# A nanobody against a response regulator

On one helix of this response regulator, a phenylalanine sits right beside an aspartate, a greasy ring next to a negative charge. What should a nanobody offer a surface like that?

Target: MTGDDIFKGKKILVVDDERDVLETLEELLDEFDIETASTFESAIELMESKAYDAAILDIMGVKGFDLLEIAAEKKIPVLMLTAHGLNPDNLVGSIKLGAKSYIPKEKMSEIDIYLKEVLIAQEKGIEKPGNWFARLGSFFDNRFGEGWKNKDKRFWEEFDRTFEVSKDELEKIM

Starting nanobody: DVQLVESGGGLVQPGGSLRLSCAASESAFKFYSFAWYRQGPGEQRELVAVIFGDGSTEYADSVKGRFTISRDNAKNMVYLLMSNLRPEDTAVYYCNRYYGDPWGQGTQVTVSS

The structures are computed, and so is every verdict on binding, with no experiment behind them. Numbering runs sequentially along each chain rather than by an antibody scheme. Replacements are always in the nanobody, and each candidate is compared with the reference, the best design so far.

## 1. Y99M

Problem: What happens when Y99M trades a CDR3 ring for a flexible chain?

Solution: The predicted effect is strongly negative. Y99 rests against target D66, E69 and I70, whereas the methionine candidate finds no reliable binding mode. A broad, rigid side chain may be needed here.

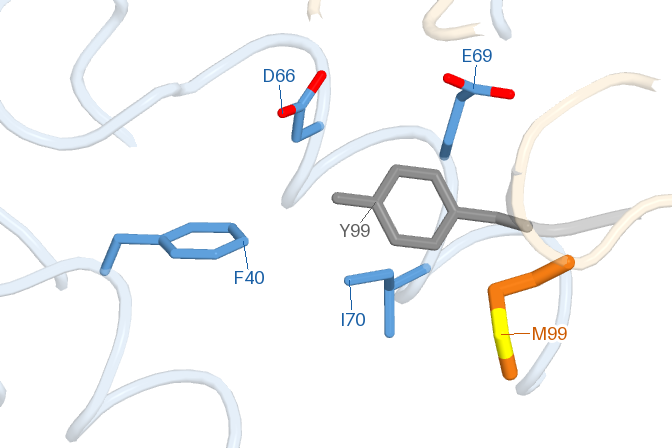
Y99M overlaid on the reference pose, with the old side chain gray, the new one orange, and target F40, D66, E69 and I70 blue. These views use one predicted model apiece and draw its polar contacts as dashes; some don't hold up in repeat predictions, and the text doesn't count them.

## 2. Y32L + F52Y

Problem: How does Y32L in CDR1 fare alongside F52Y in CDR2?

Solution: The pair outperforms in silico and becomes the reference. L32 keeps the tyrosine's contacts with target E69 and L97 using less bulk, while Y52 leans on target K63, which F52 only grazes. Nearby, binder S27 and A28 leave target K96, and A28 moves onto L97. Either replacement could be responsible.

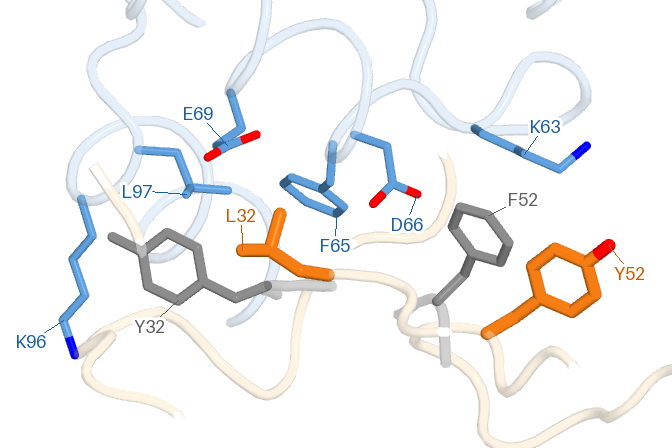
Y32L + F52Y with target K63, E69 and L97.

## 3. F31Y + L32V

Problem: What does F31Y + L32V do in CDR1?

Solution: Predicted affinity is lower. Y31 retains the packing on target F65, D89 and G93 and adds hydrogen bonds to D89's side chain and backbone. V32 still reaches target E69 and L97. The contacts do not explain the loss, though the hydroxyl may pay for shedding water, or valine may fit loosely.

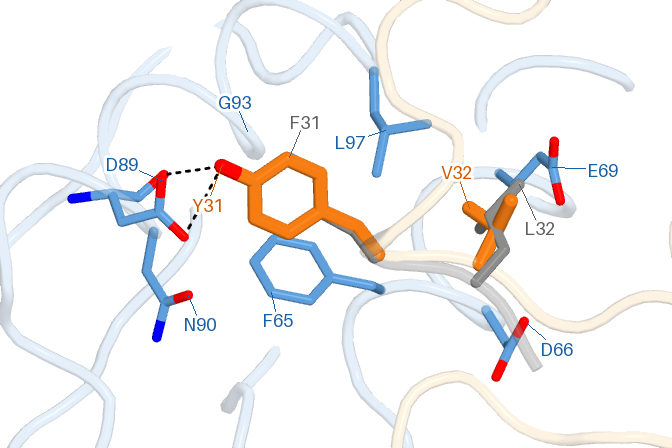
F31Y + L32V with target F65, E69, D89, G93 and L97.

## 4. S33H + R97Y

Problem: What follows when S33H + R97Y puts rings into CDR1 and CDR3?

Solution: The candidate underperforms heavily in silico, with no dependable pose. In the reference, S33 hydrogen-bonds to target D66, and R97 forms salt bridges with target E69 and E73. Histidine may crowd D66, and tyrosine cannot supply the positive charge.

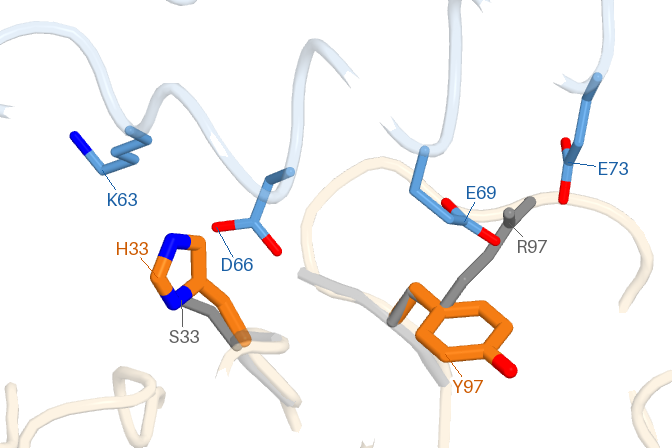
S33H + R97Y overlaid on the reference pose, with target D66, E69 and E73.

## 5. L32F

Problem: How does the aromatic replacement L32F compare with leucine?

Solution: It is predicted to destabilize the complex severely. Leucine's packing on target E69 and L97 gives way to an uncertain placement of the whole nanobody. Both side chains are hydrophobic, so shape is the likelier cause.

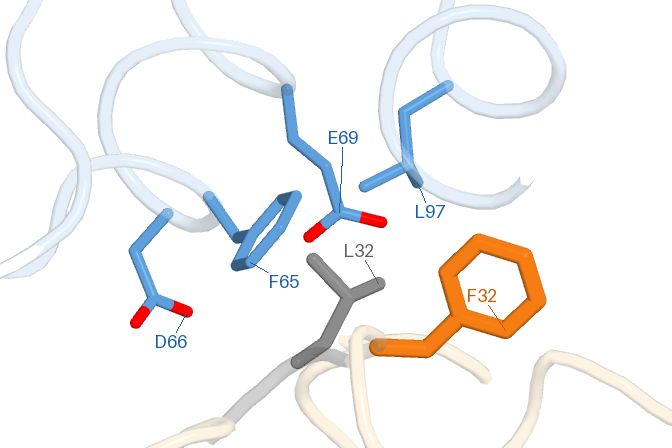
L32F with target F65, E69 and L97.

## 6. A28V + F31M

Problem: What comes of A28V + F31M, both in CDR1?

Solution: Predicted affinity falls. V28 touches target K96 as well as L97, M31 keeps the ring's partners F65, D89 and G93, and binder L32 gains F65. The contacts give no clear cause, but methionine may cover this patch less snugly than a flat ring.

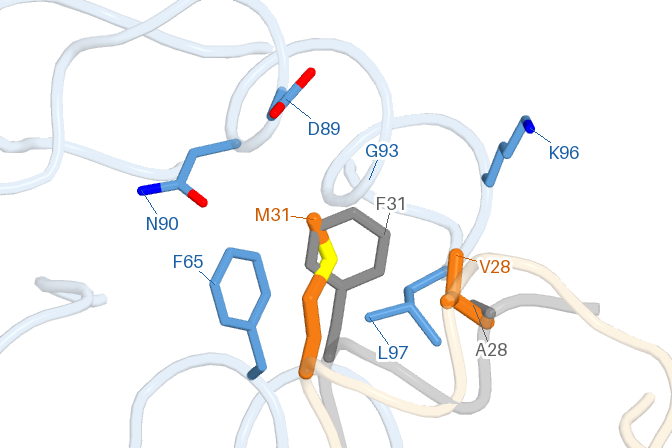
A28V + F31M with target F65, D89, G93, K96 and L97.

## 7. L32K + R97N

Problem: What if L32K + R97N moves a positive charge from CDR3 to CDR1?

Solution: The predicted effect is sharply negative, and no convincing complex emerges. Lysine puts a charge where leucine meets target L97, while short, neutral asparagine cannot reproduce the salt bridges to target E69 and E73. Either change might suffice.

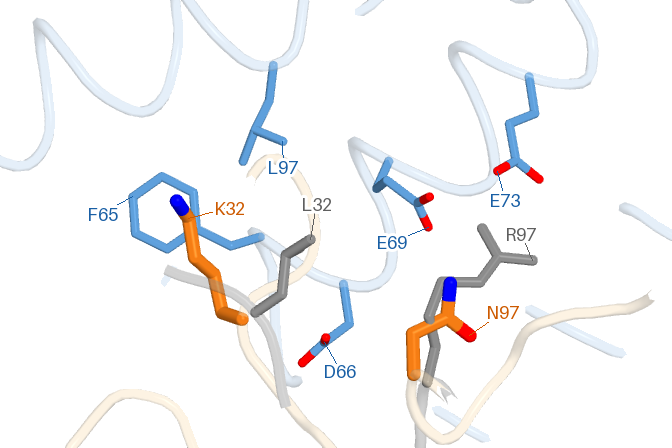
L32K + R97N overlaid on the reference pose, with target E69, E73 and L97.

## 8. G55D + G100A

Problem: What is the effect of G55D in CDR2 plus G100A in CDR3?

Solution: Predicted affinity is essentially unchanged, and the reference stays. Neither position holds a lasting contact with the target before or after, which probably explains the tolerance.

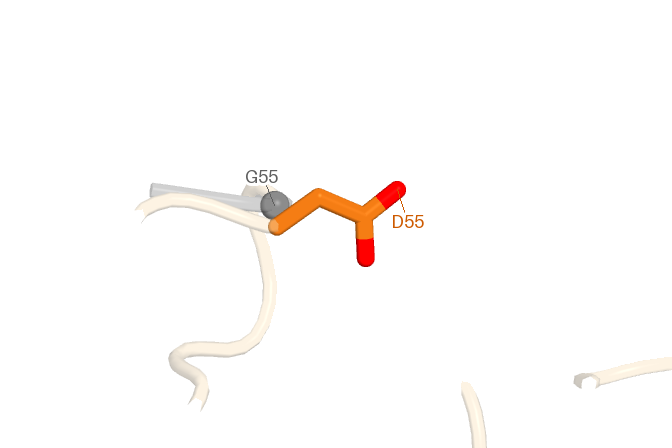
G55D, with no target residue close enough to draw.

## 9. S27D + Y98I

Problem: How does S27D in CDR1 combine with Y98I in CDR3?

Solution: Predicted affinity is higher, and both replacements carry forward. Where S27 has no stable partner, D27 packs against target K96 and forms a salt bridge with it. I98 keeps tyrosine's contacts with target F40 and K63 and adds D66, while binder Y99 gains target E48. Charge pairing and closer packing are both plausible contributors.

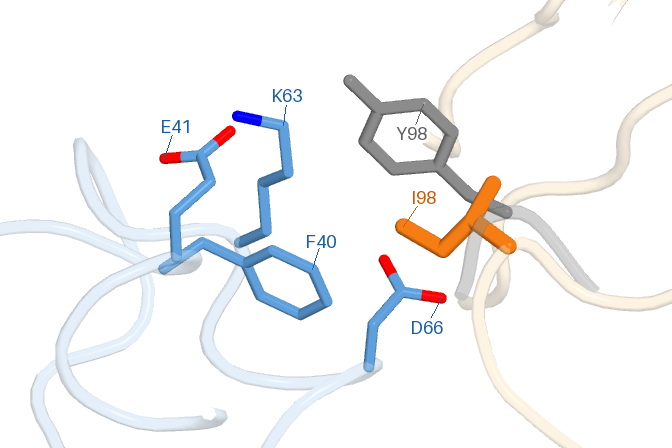
Y98I with target F40, K63 and D66.

## 10. Y52F + Y99F

Problem: What happens when Y52F + Y99F removes a hydroxyl from both CDR2 and CDR3?

Solution: This candidate underperforms by a wide margin in silico. In the current reference, Y99 lies on target I44, E48 and I70 and hydrogen-bonds to E48. F99 loses E48 and shifts toward target F40, while binder I98 lets go of F40 and D66. F52 still meets target K63. The Y99 hydroxyl may help position CDR3.

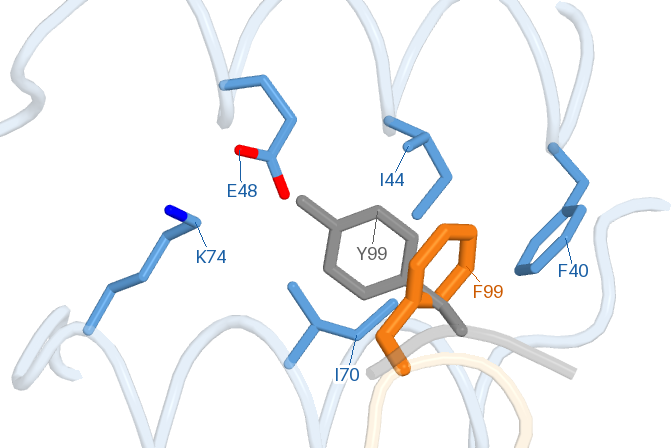
Y99F with target F40, I44, E48 and I70.

## 11. S33A + I98L

Problem: How do the modest replacements S33A + I98L fare?

Solution: Predicted affinity drops steeply, and the pose becomes unreliable. Alanine lacks the hydroxyl that serine offers target D66. Leucine branches differently from isoleucine and may fit less well against target F40, K63 and D66. Their shares cannot be separated.

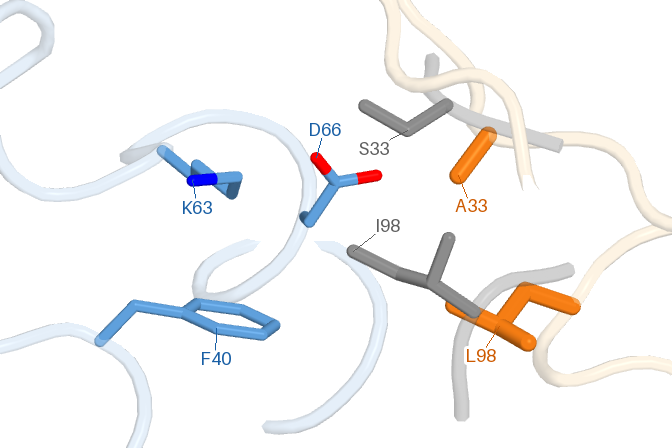
S33A + I98L with target F40, K63 and D66.

## 12. L32F + Y99W

Problem: What does L32F + Y99W achieve with larger side chains in CDR1 and CDR3?

Solution: The pair is predicted to destabilize the complex greatly. F32 still touches target E69 and L97, but binder D27 and A28 lose their packing on K96 and L97. W99 covers target F40, I44 and I70 without the bond to E48. Since L32F alone is also costly in candidate 5, tryptophan's own effect is unclear.

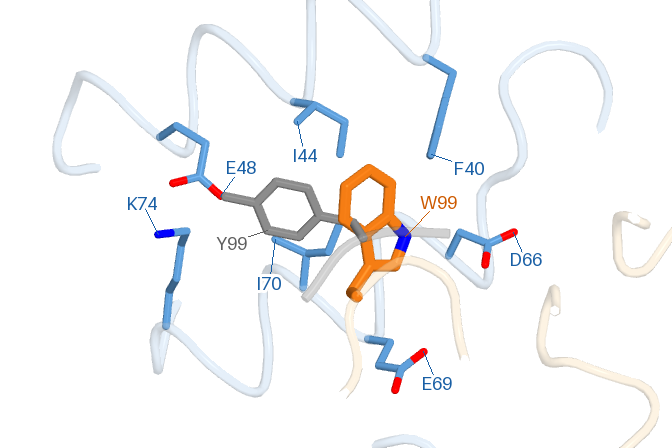
Y99W with target F40, I44, E48 and I70.

## 13. F31Y + Y99F

Problem: What if F31Y + Y99F shifts a hydroxyl from CDR3 to CDR1?

Solution: The predicted effect is negative. Y31 again hydrogen-bonds to target D89, while F99 keeps its packing on target I44, E48 and I70 but cannot hydrogen-bond to E48. The loss is milder than in candidate 10, hinting that Y52, retained here, contributes.

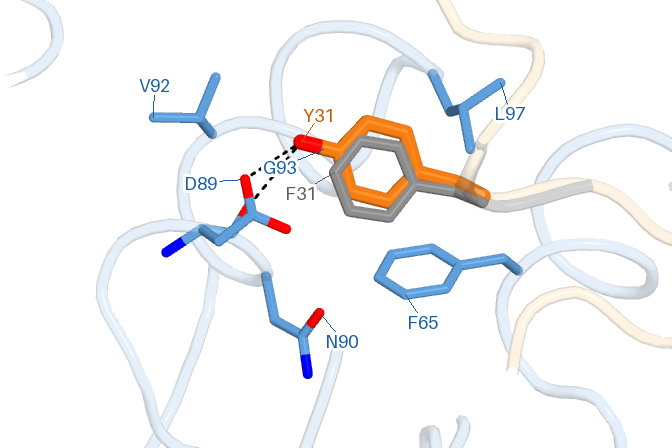
F31Y with target F65, D89, G93 and L97.

## 14. D101K

Problem: What does D101K, a charge reversal in CDR3, do?

Solution: It is predicted to stabilize the complex and joins the reference. D101 has no regular partner, whereas K101 forms a salt bridge with target E73. Binder R97 gives up E73 and now bridges target D66 and E69. The two positive side chains apparently cover this acidic helix better than arginine alone.

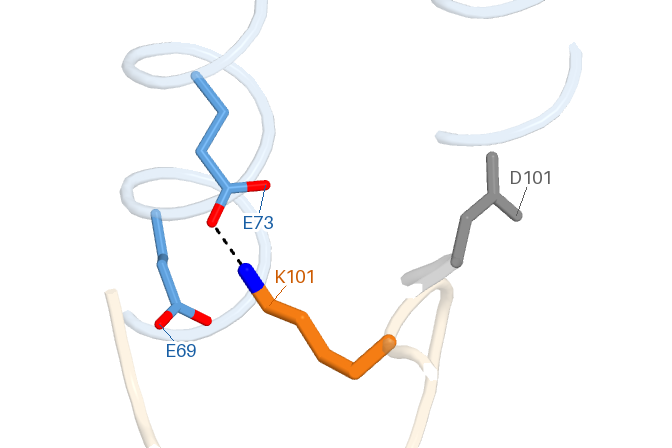
D101K with target E69 and E73.

## 15. F31N

Problem: How does the small, polar replacement F31N fare in CDR1?

Solution: It underperforms in silico. N31 keeps target F65 and hydrogen-bonds to N90, but loses the ring's packing on D89 and G93. Binder D27 also loses its salt bridge, and binder K30 nears the like charge of target K151. Glycine leaves a flat spot on a helix, which a ring probably covers better.

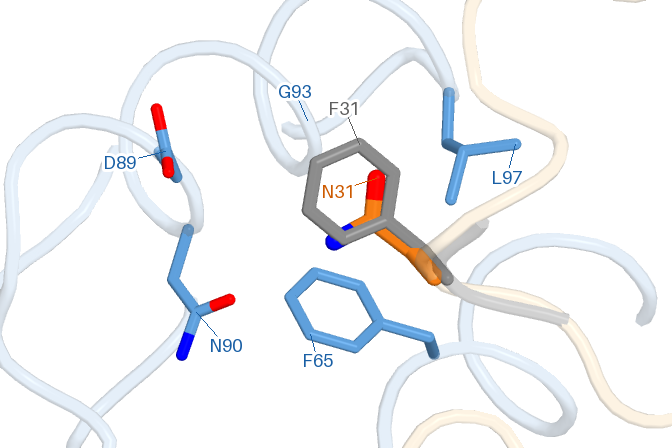
F31N with target F65, D89, N90 and G93.

## 16. D27E + S33I

Problem: What results from D27E + S33I in CDR1?

Solution: Predicted affinity is far lower, with no credible docking. Glutamate keeps the charge that pairs D27 with target K96, albeit on a longer arm. Isoleucine replaces the hydroxyl facing target D66 with hydrophobic bulk. That makes S33I the likelier cause, though it is not tested alone.

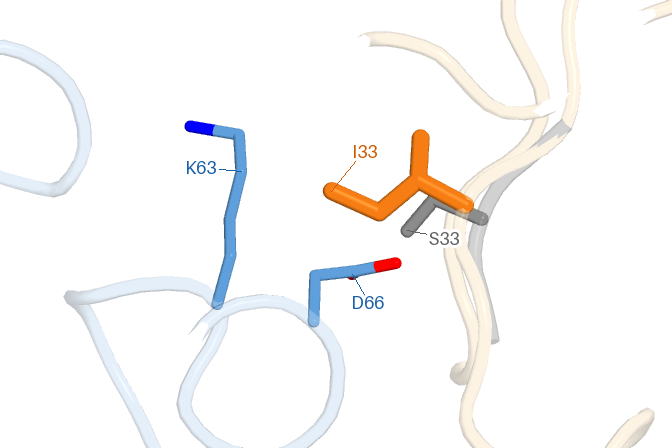
S33I overlaid on the reference pose, with target K63 and D66.

## 17. L32Y

Problem: What happens when L32Y restores the starting residue?

Solution: The predicted effect is large and negative. L32 now packs against target F65, E69 and L97, and tyrosine loses F65. As with phenylalanine, a ring seems to fit less well than leucine, which suggests that Y32L contributes to candidate 2's gain.

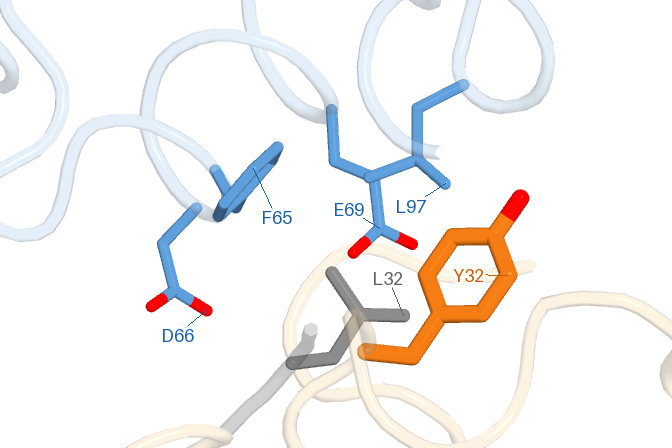
L32Y with target F65, E69 and L97.

## 18. D27S + A28F

Problem: How does D27S + A28F compare with the reference in CDR1?

Solution: The candidate underperforms in silico. S27 gives up the salt bridge to target K96, while F28 touches K96 in addition to alanine's partner, L97. The added packing apparently does not replace the charge pair, although the ring may carry its own cost.

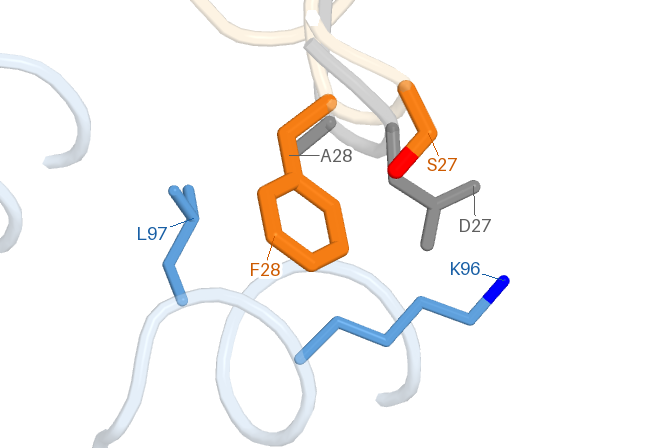
D27S + A28F with target K96 and L97.

## The resulting design

The best design is candidate 14, carrying S27D + Y32L + F52Y + Y98I + D101K. It far outperforms the start in silico, and its interface is predicted with confidence.

Final nanobody: DVQLVESGGGLVQPGGSLRLSCAASEDAFKFLSFAWYRQGPGEQRELVAVIYGDGSTEYADSVKGRFTISRDNAKNMVYLLMSNLRPEDTAVYYCNRIYGKPWGQGTQVTVSS

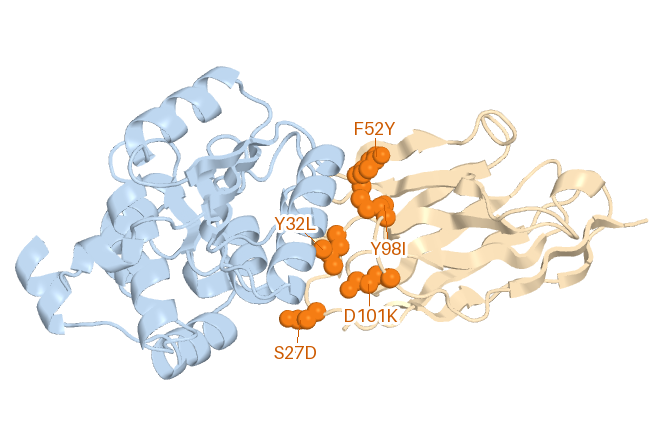
The final complex, with the target pale blue, the nanobody pale orange, and side chains that differ from the start as orange spheres.

## What does this target want?

On the patch around target F65, G93 and L97, the predictions favor phenylalanine at binder position 31 and leucine at 32. Along the target's acidic helix, they favor a small hydrogen-bonding serine at 33 facing D66, with positive R97 and K101 covering D66, E69 and E73.

Binder Y99 supplies a ring for target F40, I44 and I70 and a hydroxyl for E48. Binder D27 and K30 pair with target K96 and D89, while Y52 and I98 pack near target K63. The support for positions 27, 33, 52, 97 and 98 comes only from combined replacements, and K30 is never varied.

The predictions disfavor a ring at 32, a small polar residue at 31, losing tyrosine at 99, and combinations that remove S33 or R97. Added contacts alone are a poor guide: the favored designs match shape to the hydrophobic patches and opposite charge to the charged ones.